# Design review: a minibinder against a CarD family regulator

The target is a CarD family transcriptional regulator from Clostridiaceae, possibly a single domain of it. The binder is a 63-residue miniprotein.

Target sequence: MFEIGDKIIYPMQGAGVIQGIEEKDFSGEKKKYYIIKMLTNNMQLMIPMDRIIDSNLRLVTNESTLDKILLDLNTTDFSSNDNISSKQRYQSNMDKIKSGSLKENLEVVYDLTCLSKEKSLNSTEKQMLTNARKFLVDEIILVKNLTEDEADNLLDENIN

Starting binder: MKSGSKVELAIAAEGKPLIIVAQRFPKDISESEAKRRAIKGAKKMFGLEDKTLRVDIRFRREQ

Computed backbone of the complex, before any changes:
């Protein structure tokens, strides 16, 4: 399903690269695993090949699609639904982050950034924004081969 | 660089699929310190700091 060198997103965990396939014996079972080097730490993640479909792992977005998504956000007034409670807003944004979708993560970042201009975010909202931004920045790094600072600036330029 | 050590973890946490990770360390780190750092890093990555875990840990020196 995936090839060595594929740049991937693991929802809720971040971005990485497939380094290889290895047979490993854990708890008395020998299985083949995808070995994934995560972008922002020294950890390798190992996912059993027979569970790869259940993992929701995906390839990073291609560059033209990323550019289009960023342009659409920048040129479209995404008015947040002002008729929902803070609890509903949080749950909706959490569901979007859990999906692992680039577009939905961007919507979360945009929503919370706009909210922060109206009022101070609480600690839960601040942490959610930080996490959603990190996922986006990491994907942009892999897609565009940028430094962390360059990717962060690119994101800021498109959110305002 | 080729020399160092590696810790592999298989982590069972309530209500979660088995989590399998590995982390590499410099060759002069002690086995106990490498294991401690690997567990801490995995707990942070997967949000498990306050949870009771069963962990199968393997330490290996690499050439």
């Amino acid at each position: 399903m995936f090839e060595i060198g594929d740049k991937i997103i693991y929802p809720m965990q971040g971005a990485g690269v497939i380094q290889g396939i290895e047979e490993k014996d854990f708890s008395g079972e020998k299985k083949k695993y995808y070995i994934i080097k995560m972008l922002t730490n020294n950890m390798q993640l190992m996912i059993p090949m027979d569970r790869i479909i259940d993992s929701n792992l995906r390839l990073v977005t291609n560059e033209s699609t990323l550019d289009k998504i960023l342009l659409d956000l920048n040129t479209t007034d995404f008015s947040s639904n002002d008729n929902i409670s803070s609890k509903q807003r949080y749950q909706s944004n959490m569901d979007k982050i859990k999906s692992g979708s680039l577009k939905e993560n961007l919507e979360v970042v945009y929503d919370l950034t706009c909210l922060s201009k109206e009022k101070s975010l609480n600690s839960t909202e601040k942490q959610m924004l930080t996490n959603a931004r990190k996922f986006l920045v990491d994907e942009i790094i892999l897609v565009k081969n940028l430094t962390e600072d360059e990717a962060d600036n690119l994101l800021d330029e498109n959110i305002n | 660089m080729k020399s160092g050590s590696k810790v592999e973890l298989a982590i069972a946490a309530e209500g979660k699929p088995l989590i399998i990770v590995a982390q590499r360390f410099p060759k002069d780190i002690s086995e106990s310190e490498a294991k401690r750092r690997a567990i801490k890093g995995a707990k942070k990555m997967f949000g498990l700091e306050d949870k009771t875990l069963r962990v199968d840990i393997r330490f290996r020196r690499e050439q």

The site is mostly β-strand. The binder's second strand pairs with it through backbone hydrogen bonds, from Ile20 to target Met46 and from Ala22 to target Gln44. Target Phe26, Tyr33 and Met46 form one hydrophobic patch, and Met43 and Leu45 form another, near Gln13.

All structures and binding effects here are computed predictions, with no experimental measurement behind them. Each mutant is made from, and compared with, the template, meaning the best design so far. Swapped residues are always the binder's.

## 1. Positions 23, 25 and 42

The first mutant changes Gln23 to Leu, Phe25 to Tyr and Ala42 to Val. Gln23 rests against target Met43, Ala42 grazes it, and Phe25 has no stable contact. Predicted affinity falls. The mutant cannot be placed reliably on the target, so no contacts explain the loss.

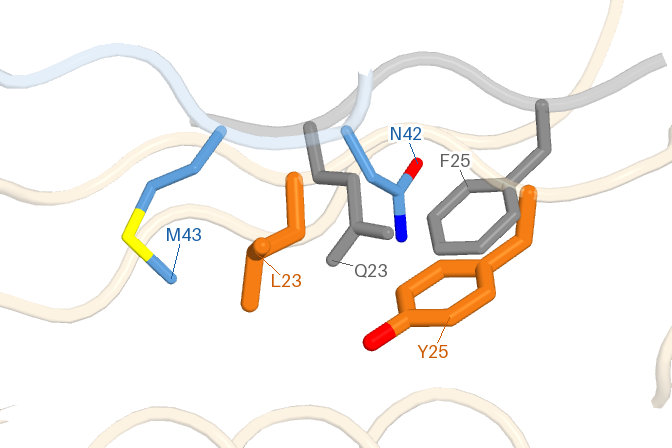
Gln23 to Leu and Phe25 to Tyr near target Asn42 and Met43, with old side chains gray, new ones orange and target residues blue. Throughout, dashed lines are the polar contacts of just the one model drawn; the text follows the consensus of the predictions, so the two can differ.

## 2. Positions 21 and 23

Val21 to Gln accompanies Gln23 to Leu. Both original residues touch target Met43, and Val21 also meets Leu45. Predicted affinity falls sharply, and the binding geometry is uncertain. A polar amide plausibly suits that hydrophobic patch poorly, though the swap is not tested alone.

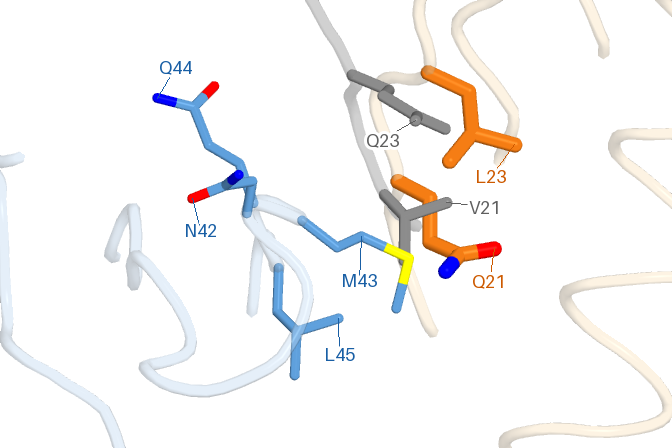
Val21 to Gln and Gln23 to Leu beside target Met43, Gln44 and Leu45.

## 3. Positions 20 and 46

Here the swaps are Ile20 to Leu and Phe46 to Asn. Ile20 nestles among target Phe26, Tyr33 and Met46, while Phe46 lies against target Gln13 and Leu45. The result is a fall in predicted affinity, with no dependable model of the complex. Leucine favors strands less than isoleucine, and asparagine gives up the ring's nonpolar surface; either could matter.

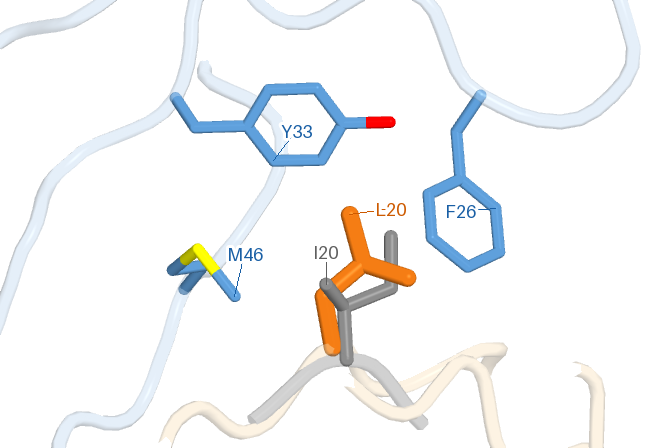
Ile20 to Leu with target Phe26, Tyr33 and Met46.

## 4. Positions 45, 46 and 58

This mutant combines Met45 to Tyr, Phe46 to Thr and Arg58 to Tyr. The old residues respectively touch target Met38, cover Gln13 and Leu45, and hydrogen-bond to the Asp25 backbone. Predicted affinity falls a long way, and the binder's placement is unresolved. Losing the Phe46 ring is again a suspect, but so are both tyrosines.

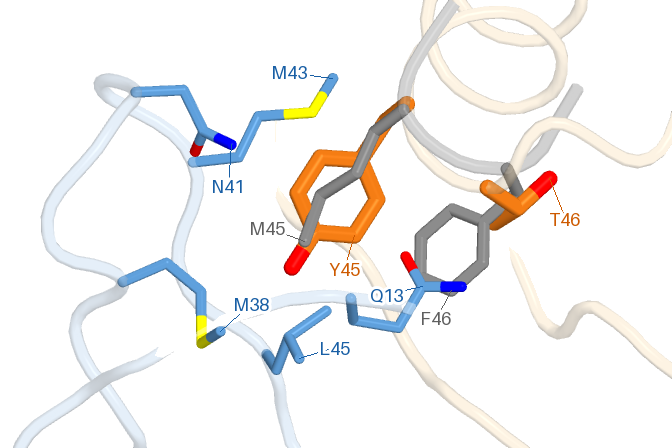
Met45 to Tyr and Phe46 to Thr near target Gln13, Met38, Met43 and Leu45.

## 5. Positions 8, 23 and 56

The swaps are Glu8 to Lys, Gln23 to Arg and Asp56 to Met. Glu8 forms a salt bridge with target Lys24, Gln23 meets Met43, and Asp56 has no lasting partner. Predicted affinity falls, with no trustworthy complex to inspect. Reversing the charge at position 8 would likely turn attraction to target Lys24 into repulsion.

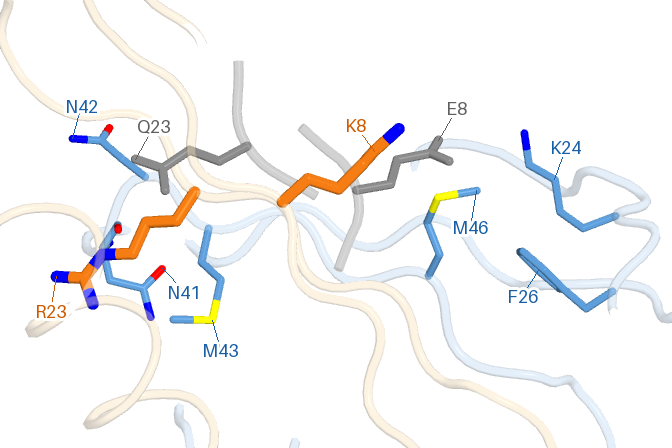
Glu8 to Lys and Gln23 to Arg with target Lys24, Phe26 and Met43.

## 6. Positions 10, 42 and 58

Ala10 to Leu comes with Ala42 to Val and Arg58 to Met. Ala10 sits against target Phe26, Ala42 brushes Met43, and Arg58 bonds to the Asp25 backbone. Against the template, predicted affinity falls, and docking is uncertain. Leucine may crowd target Phe26, and methionine cannot supply arginine's side-chain hydrogen bond.

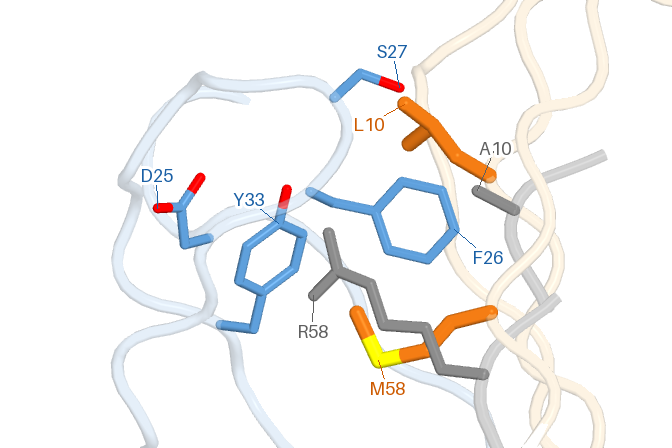
Ala10 to Leu and Arg58 to Met around target Asp25, Phe26 and Ser27.

## 7. Positions 17, 41 and 45

This mutant changes Pro17 to Gln, Gly41 to Ala and Met45 to Gln. Pro17 grazes target Arg51, Gly41 grazes Met43, and Met45 leans on Met38. Predicted affinity rises, and all three swaps enter the template.

Gln45 hydrogen-bonds to target Asn41 and to the side chain and backbone of Gln13, while lying against Met43. Gln17 settles against target Arg51, and Ala41 remains a light contact. Elsewhere, binder Ile19 reaches target Tyr10, and binder Asp56 and Arg58 reach Phe26. Glutamine seems suited to the patch's polar rim, but removing a proline from a strand and a glycine from a helix could also steady the fold.

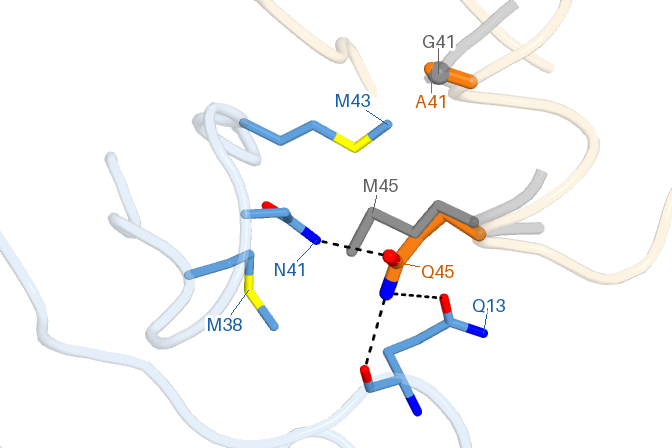
Met45 to Gln and Gly41 to Ala with target Gln13, Met38, Asn41 and Met43.

## 8. Positions 18 and 46

Leu18 to Phe is paired with Phe46 to Gln. Leu18 skims target Pro48, and Phe46 covers Gln13 and Leu45. Predicted affinity falls, and no reliable arrangement emerges. This fits a preference for a nonpolar side chain over target Leu45, although added bulk at position 18 may contribute.

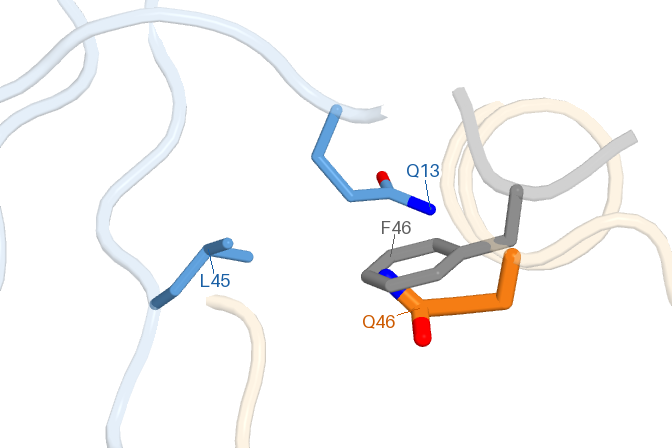
Phe46 to Gln beside target Gln13 and Leu45.

## 9. Positions 19 and 23

The swaps are Ile19 to Leu and Gln23 to Leu, whose old side chains touch target Tyr10 and Met43 respectively. Predicted affinity rises, and both are kept.

Leu19 only brushes the target from Leu45 to Pro48, and binder Gln17 loses its packing against Arg51. Leu23 stays on target Met43, plausibly a better match for that nonpolar side chain than glutamine. Its two earlier failures may therefore reflect the accompanying swaps or the older template.

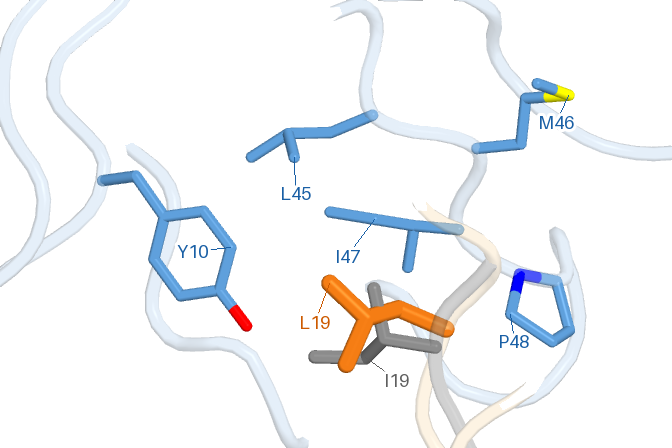
Ile19 to Leu with target Tyr10, Leu45, Met46, Ile47 and Pro48.

## 10. Positions 2 and 12

This mutant carries Lys2 to Pro and Ala12 to Tyr, replacing residues that have no stable target contact. Predicted affinity rises, making it the new template.

Pro2 has no steady partner, and Tyr12 lightly touches target Phe26 and Ser27. Binder Leu19 now sits firmly against target Leu45, while binder Asp56 loses its packing on Phe26. These small shifts do not clearly explain the gain.

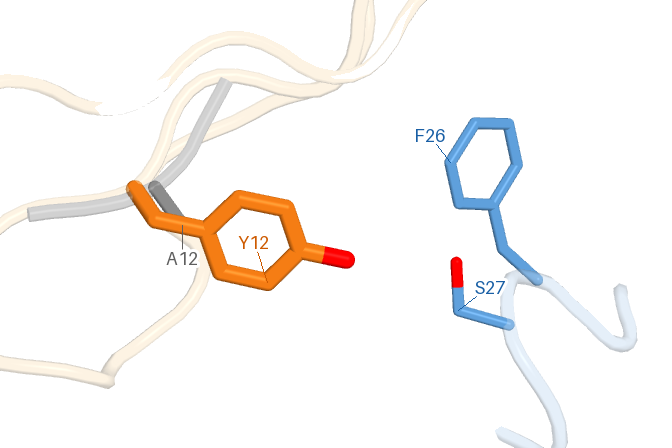
Ala12 to Tyr near target Phe26 and Ser27.

## 11. Positions 19 and 45

Leu19 to Ile and Gln45 to Met restore two starting residues. Leu19 touches target Leu45, while Gln45 bonds to Gln13 and Asn41 and rests on Met43. With both reverted, predicted affinity falls.

Ile19 actually contacts more of the target: Tyr10, Leu45 and Ile47. Met45 lies against target Gln13 and Met43 and bonds to Gln13 through its own backbone, but has no side-chain amide. The loss of that group's hydrogen bonds is the likelier cause.

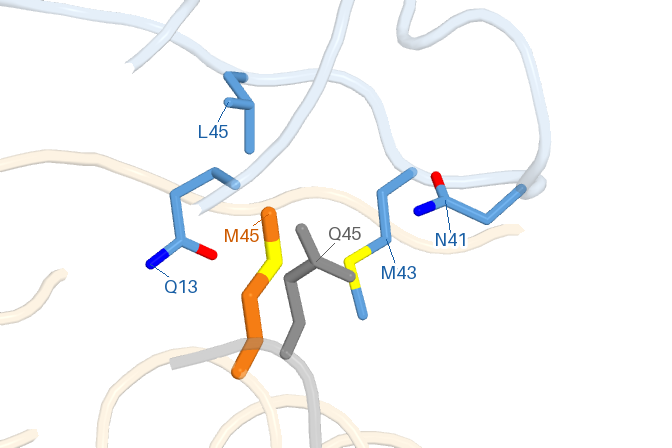
Gln45 to Met with target Gln13, Asn41, Met43 and Leu45.

## 12. Positions 12 and 41

Tyr12 to Phe joins Ala41 to Thr. Tyr12 skims target Phe26 and Ser27, and Ala41 skims Met43. Predicted affinity falls steeply, and the complex cannot be modelled with confidence. Branched, polar threonine may fit the helix poorly, but the missing tyrosine hydroxyl cannot be ruled out.

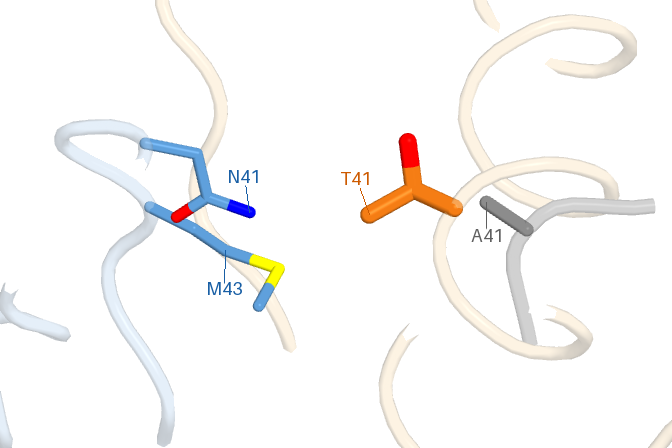
Ala41 to Thr near target Asn41 and Met43.

## 13. Positions 19, 21 and 41

The swaps are Leu19 to Phe, Val21 to Ile and Ala41 to Ser. Leu19 touches target Leu45, Val21 spans Met43 and Leu45, and Ala41 grazes Met43. A large fall in predicted affinity follows.

Phe19 merely brushes target Met46 and Pro48, Ile21 retains only Met43, and Ser41 stays a light contact. Binder Gln45 loses its bond to the target Gln13 backbone, and binder Arg60 nears the like-charged target Lys24. New packing from binder Ala22 to target Gln44 and binder Phe46 to target Tyr10 does not compensate. The larger strand residues probably fit badly around target Leu45, which both leave.

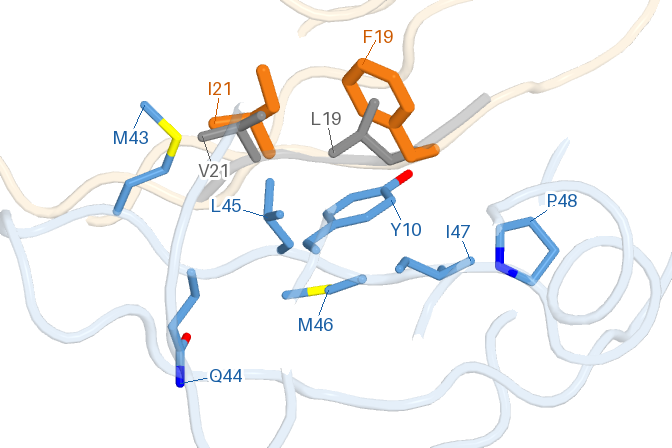
Leu19 to Phe and Val21 to Ile along target Met43 to Pro48.

## 14. Positions 16, 17 and 22

This mutant changes Lys16 to Phe, Gln17 to Arg and Ala22 to Arg. Lys16 grazes target Arg51, Gln17 now touches and hydrogen-bonds to Tyr33, and Ala22 pairs with the Gln44 backbone. Predicted affinity falls heavily.

Phe16 and Arg17 find no steady partners. Arg22 keeps the backbone pairing, adds contact with target Gln44 and forms a salt bridge to Glu22, but approaches the positive Lys24. Binder Tyr12 gains a bond to target Ser27, while binder Leu19 loses its packing on Leu45. The lost contacts and charge repulsion apparently outweigh the additions.

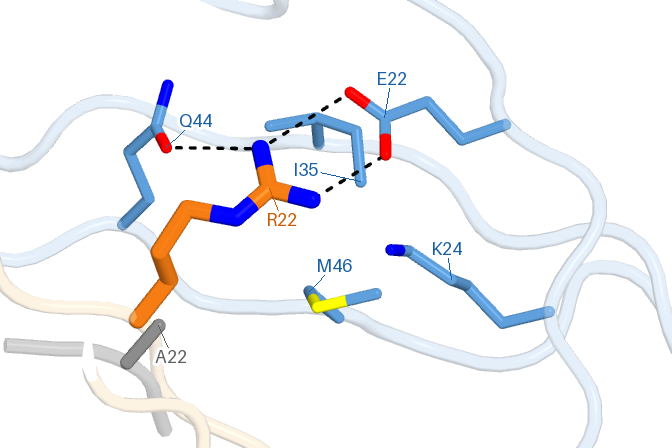
Ala22 to Arg with target Glu22, Lys24 and Gln44.

## 15. Positions 42, 45 and 58

Ala42 to Met comes with Gln45 to Asn and Arg58 to Val. Ala42 brushes target Met43, Gln45 bonds to Gln13 and Asn41, and Arg58 rests on Phe26. Predicted affinity falls.

Met42 makes no stable contact, Val58 still meets target Phe26, and Asn45 only grazes its surroundings. Binder Gln17 gains target Pro48, but binder Ile20 loses Phe26. One carbon shorter than glutamine, asparagine probably cannot reach the same hydrogen-bond partners.

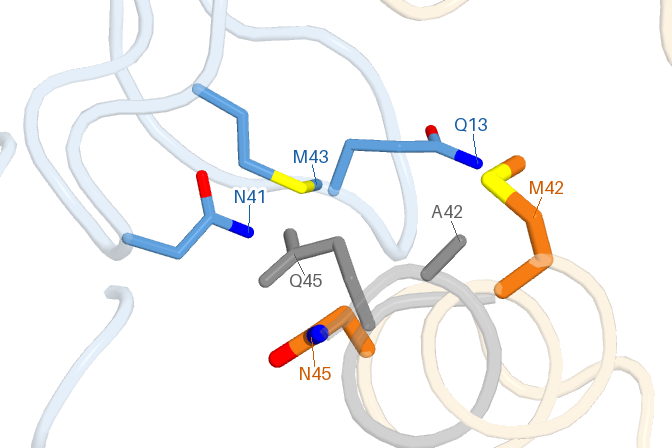
Gln45 to Asn and Ala42 to Met near target Gln13, Asn41 and Met43.

## 16. Positions 16, 18 and 46

The swaps are Lys16 to Glu, Leu18 to Phe and Phe46 to Glu. Lys16 and Leu18 skim target Arg51, Leu18 also brushes Ile47 and Pro48, and Phe46 covers Gln13 and Leu45. Predicted affinity falls markedly, leaving the binding mode uncertain. A carboxylate against target Leu45 would likely be costly, though Phe18 is again a possible contributor.

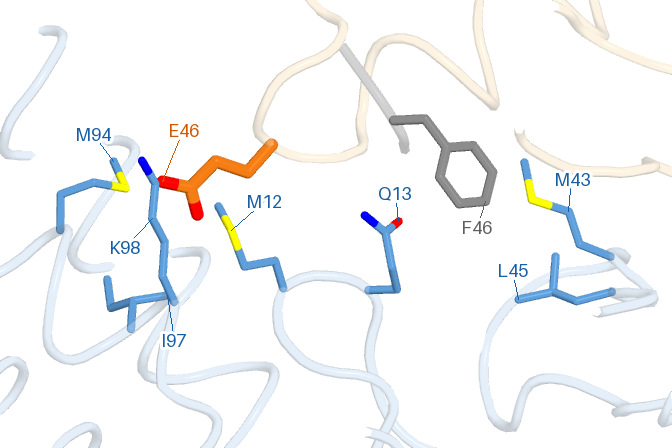
Phe46 to Glu, with the mutant overlaid on the template's pose, near target Gln13, Met43 and Leu45.

## 17. Positions 24, 42 and 55

This mutant combines Arg24 to Asp, Ala42 to Val and Val55 to Ile. In the template, Ala42 grazes target Met43 and the other two have no steady contact. Predicted affinity rises, and all three are retained.

Asp24 lightly touches target Asn42, Val42 still only grazes Met43, and Ile55 has no stable partner. Binder Leu19 gains packing against target Ile47, and binder Asp56 hydrogen-bonds to Ser27. The benefit may be indirect, through a better-seated binder.

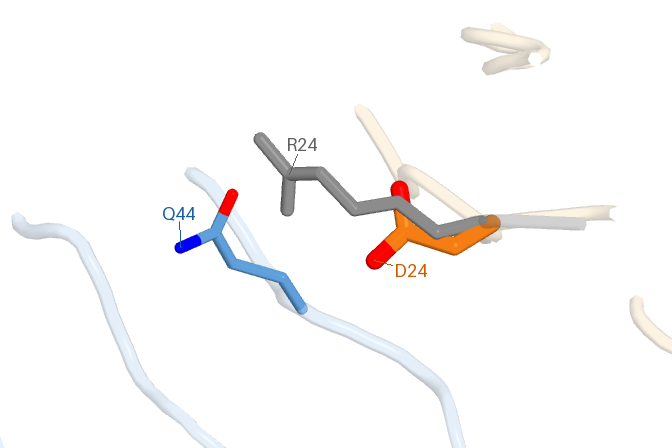
Arg24 to Asp near target Gln44.

## The best design and what the target wants

Mutant 17 is the best overall, carrying the swaps from mutants 7, 9, 10 and 17. Its predicted affinity is far above the starting design's, and its interface is modelled with confidence.

Final binder: MPSGSKVELAIYAEGKQLLIVALDFPKDISESEAKRRAIKAVKKQFGLEDKTLRIDIRFRREQ

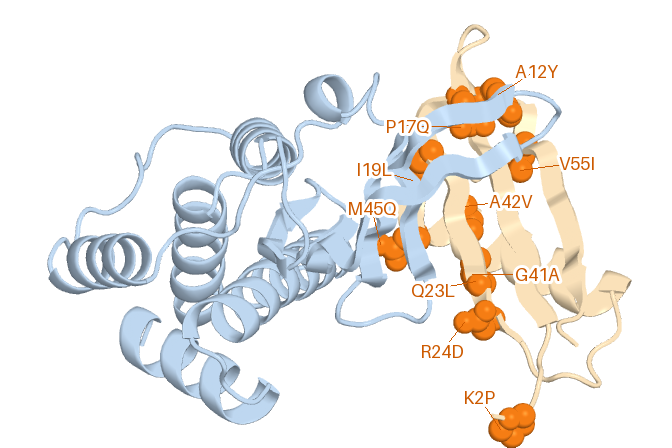
The final complex, with the target pale blue, the binder pale orange and side chains that differ from the start as orange spheres.

No swap was tested alone, so these preferences are inferences. The predictions favor a binder strand paired with target Gln44 and Met46 and lined with moderately sized aliphatic side chains. Binder Ile20 covers target Phe26, Tyr33 and Met46, while binder Leu19, Val21 and Leu23 cover target Ile47, Leu45 and Met43. Binder Phe46 adds a ring over target Leu45 and Gln13, and small Ala10 sits against target Phe26.

Around this core, they favor polar groups with enough reach: binder Gln45 for target Gln13, and binder Gln17 for target Tyr33 and Arg51. Binder Glu8 complements target Lys24, and binder Asp56 and Arg58 bond to target Ser27 and the Asp25 backbone.

They disfavor polar or charged replacements for binder Phe46, phenylalanine at 18 or 19, glutamine or isoleucine at 21, serine or threonine at 41, asparagine or methionine at 45, and additional positive charge near target Lys24.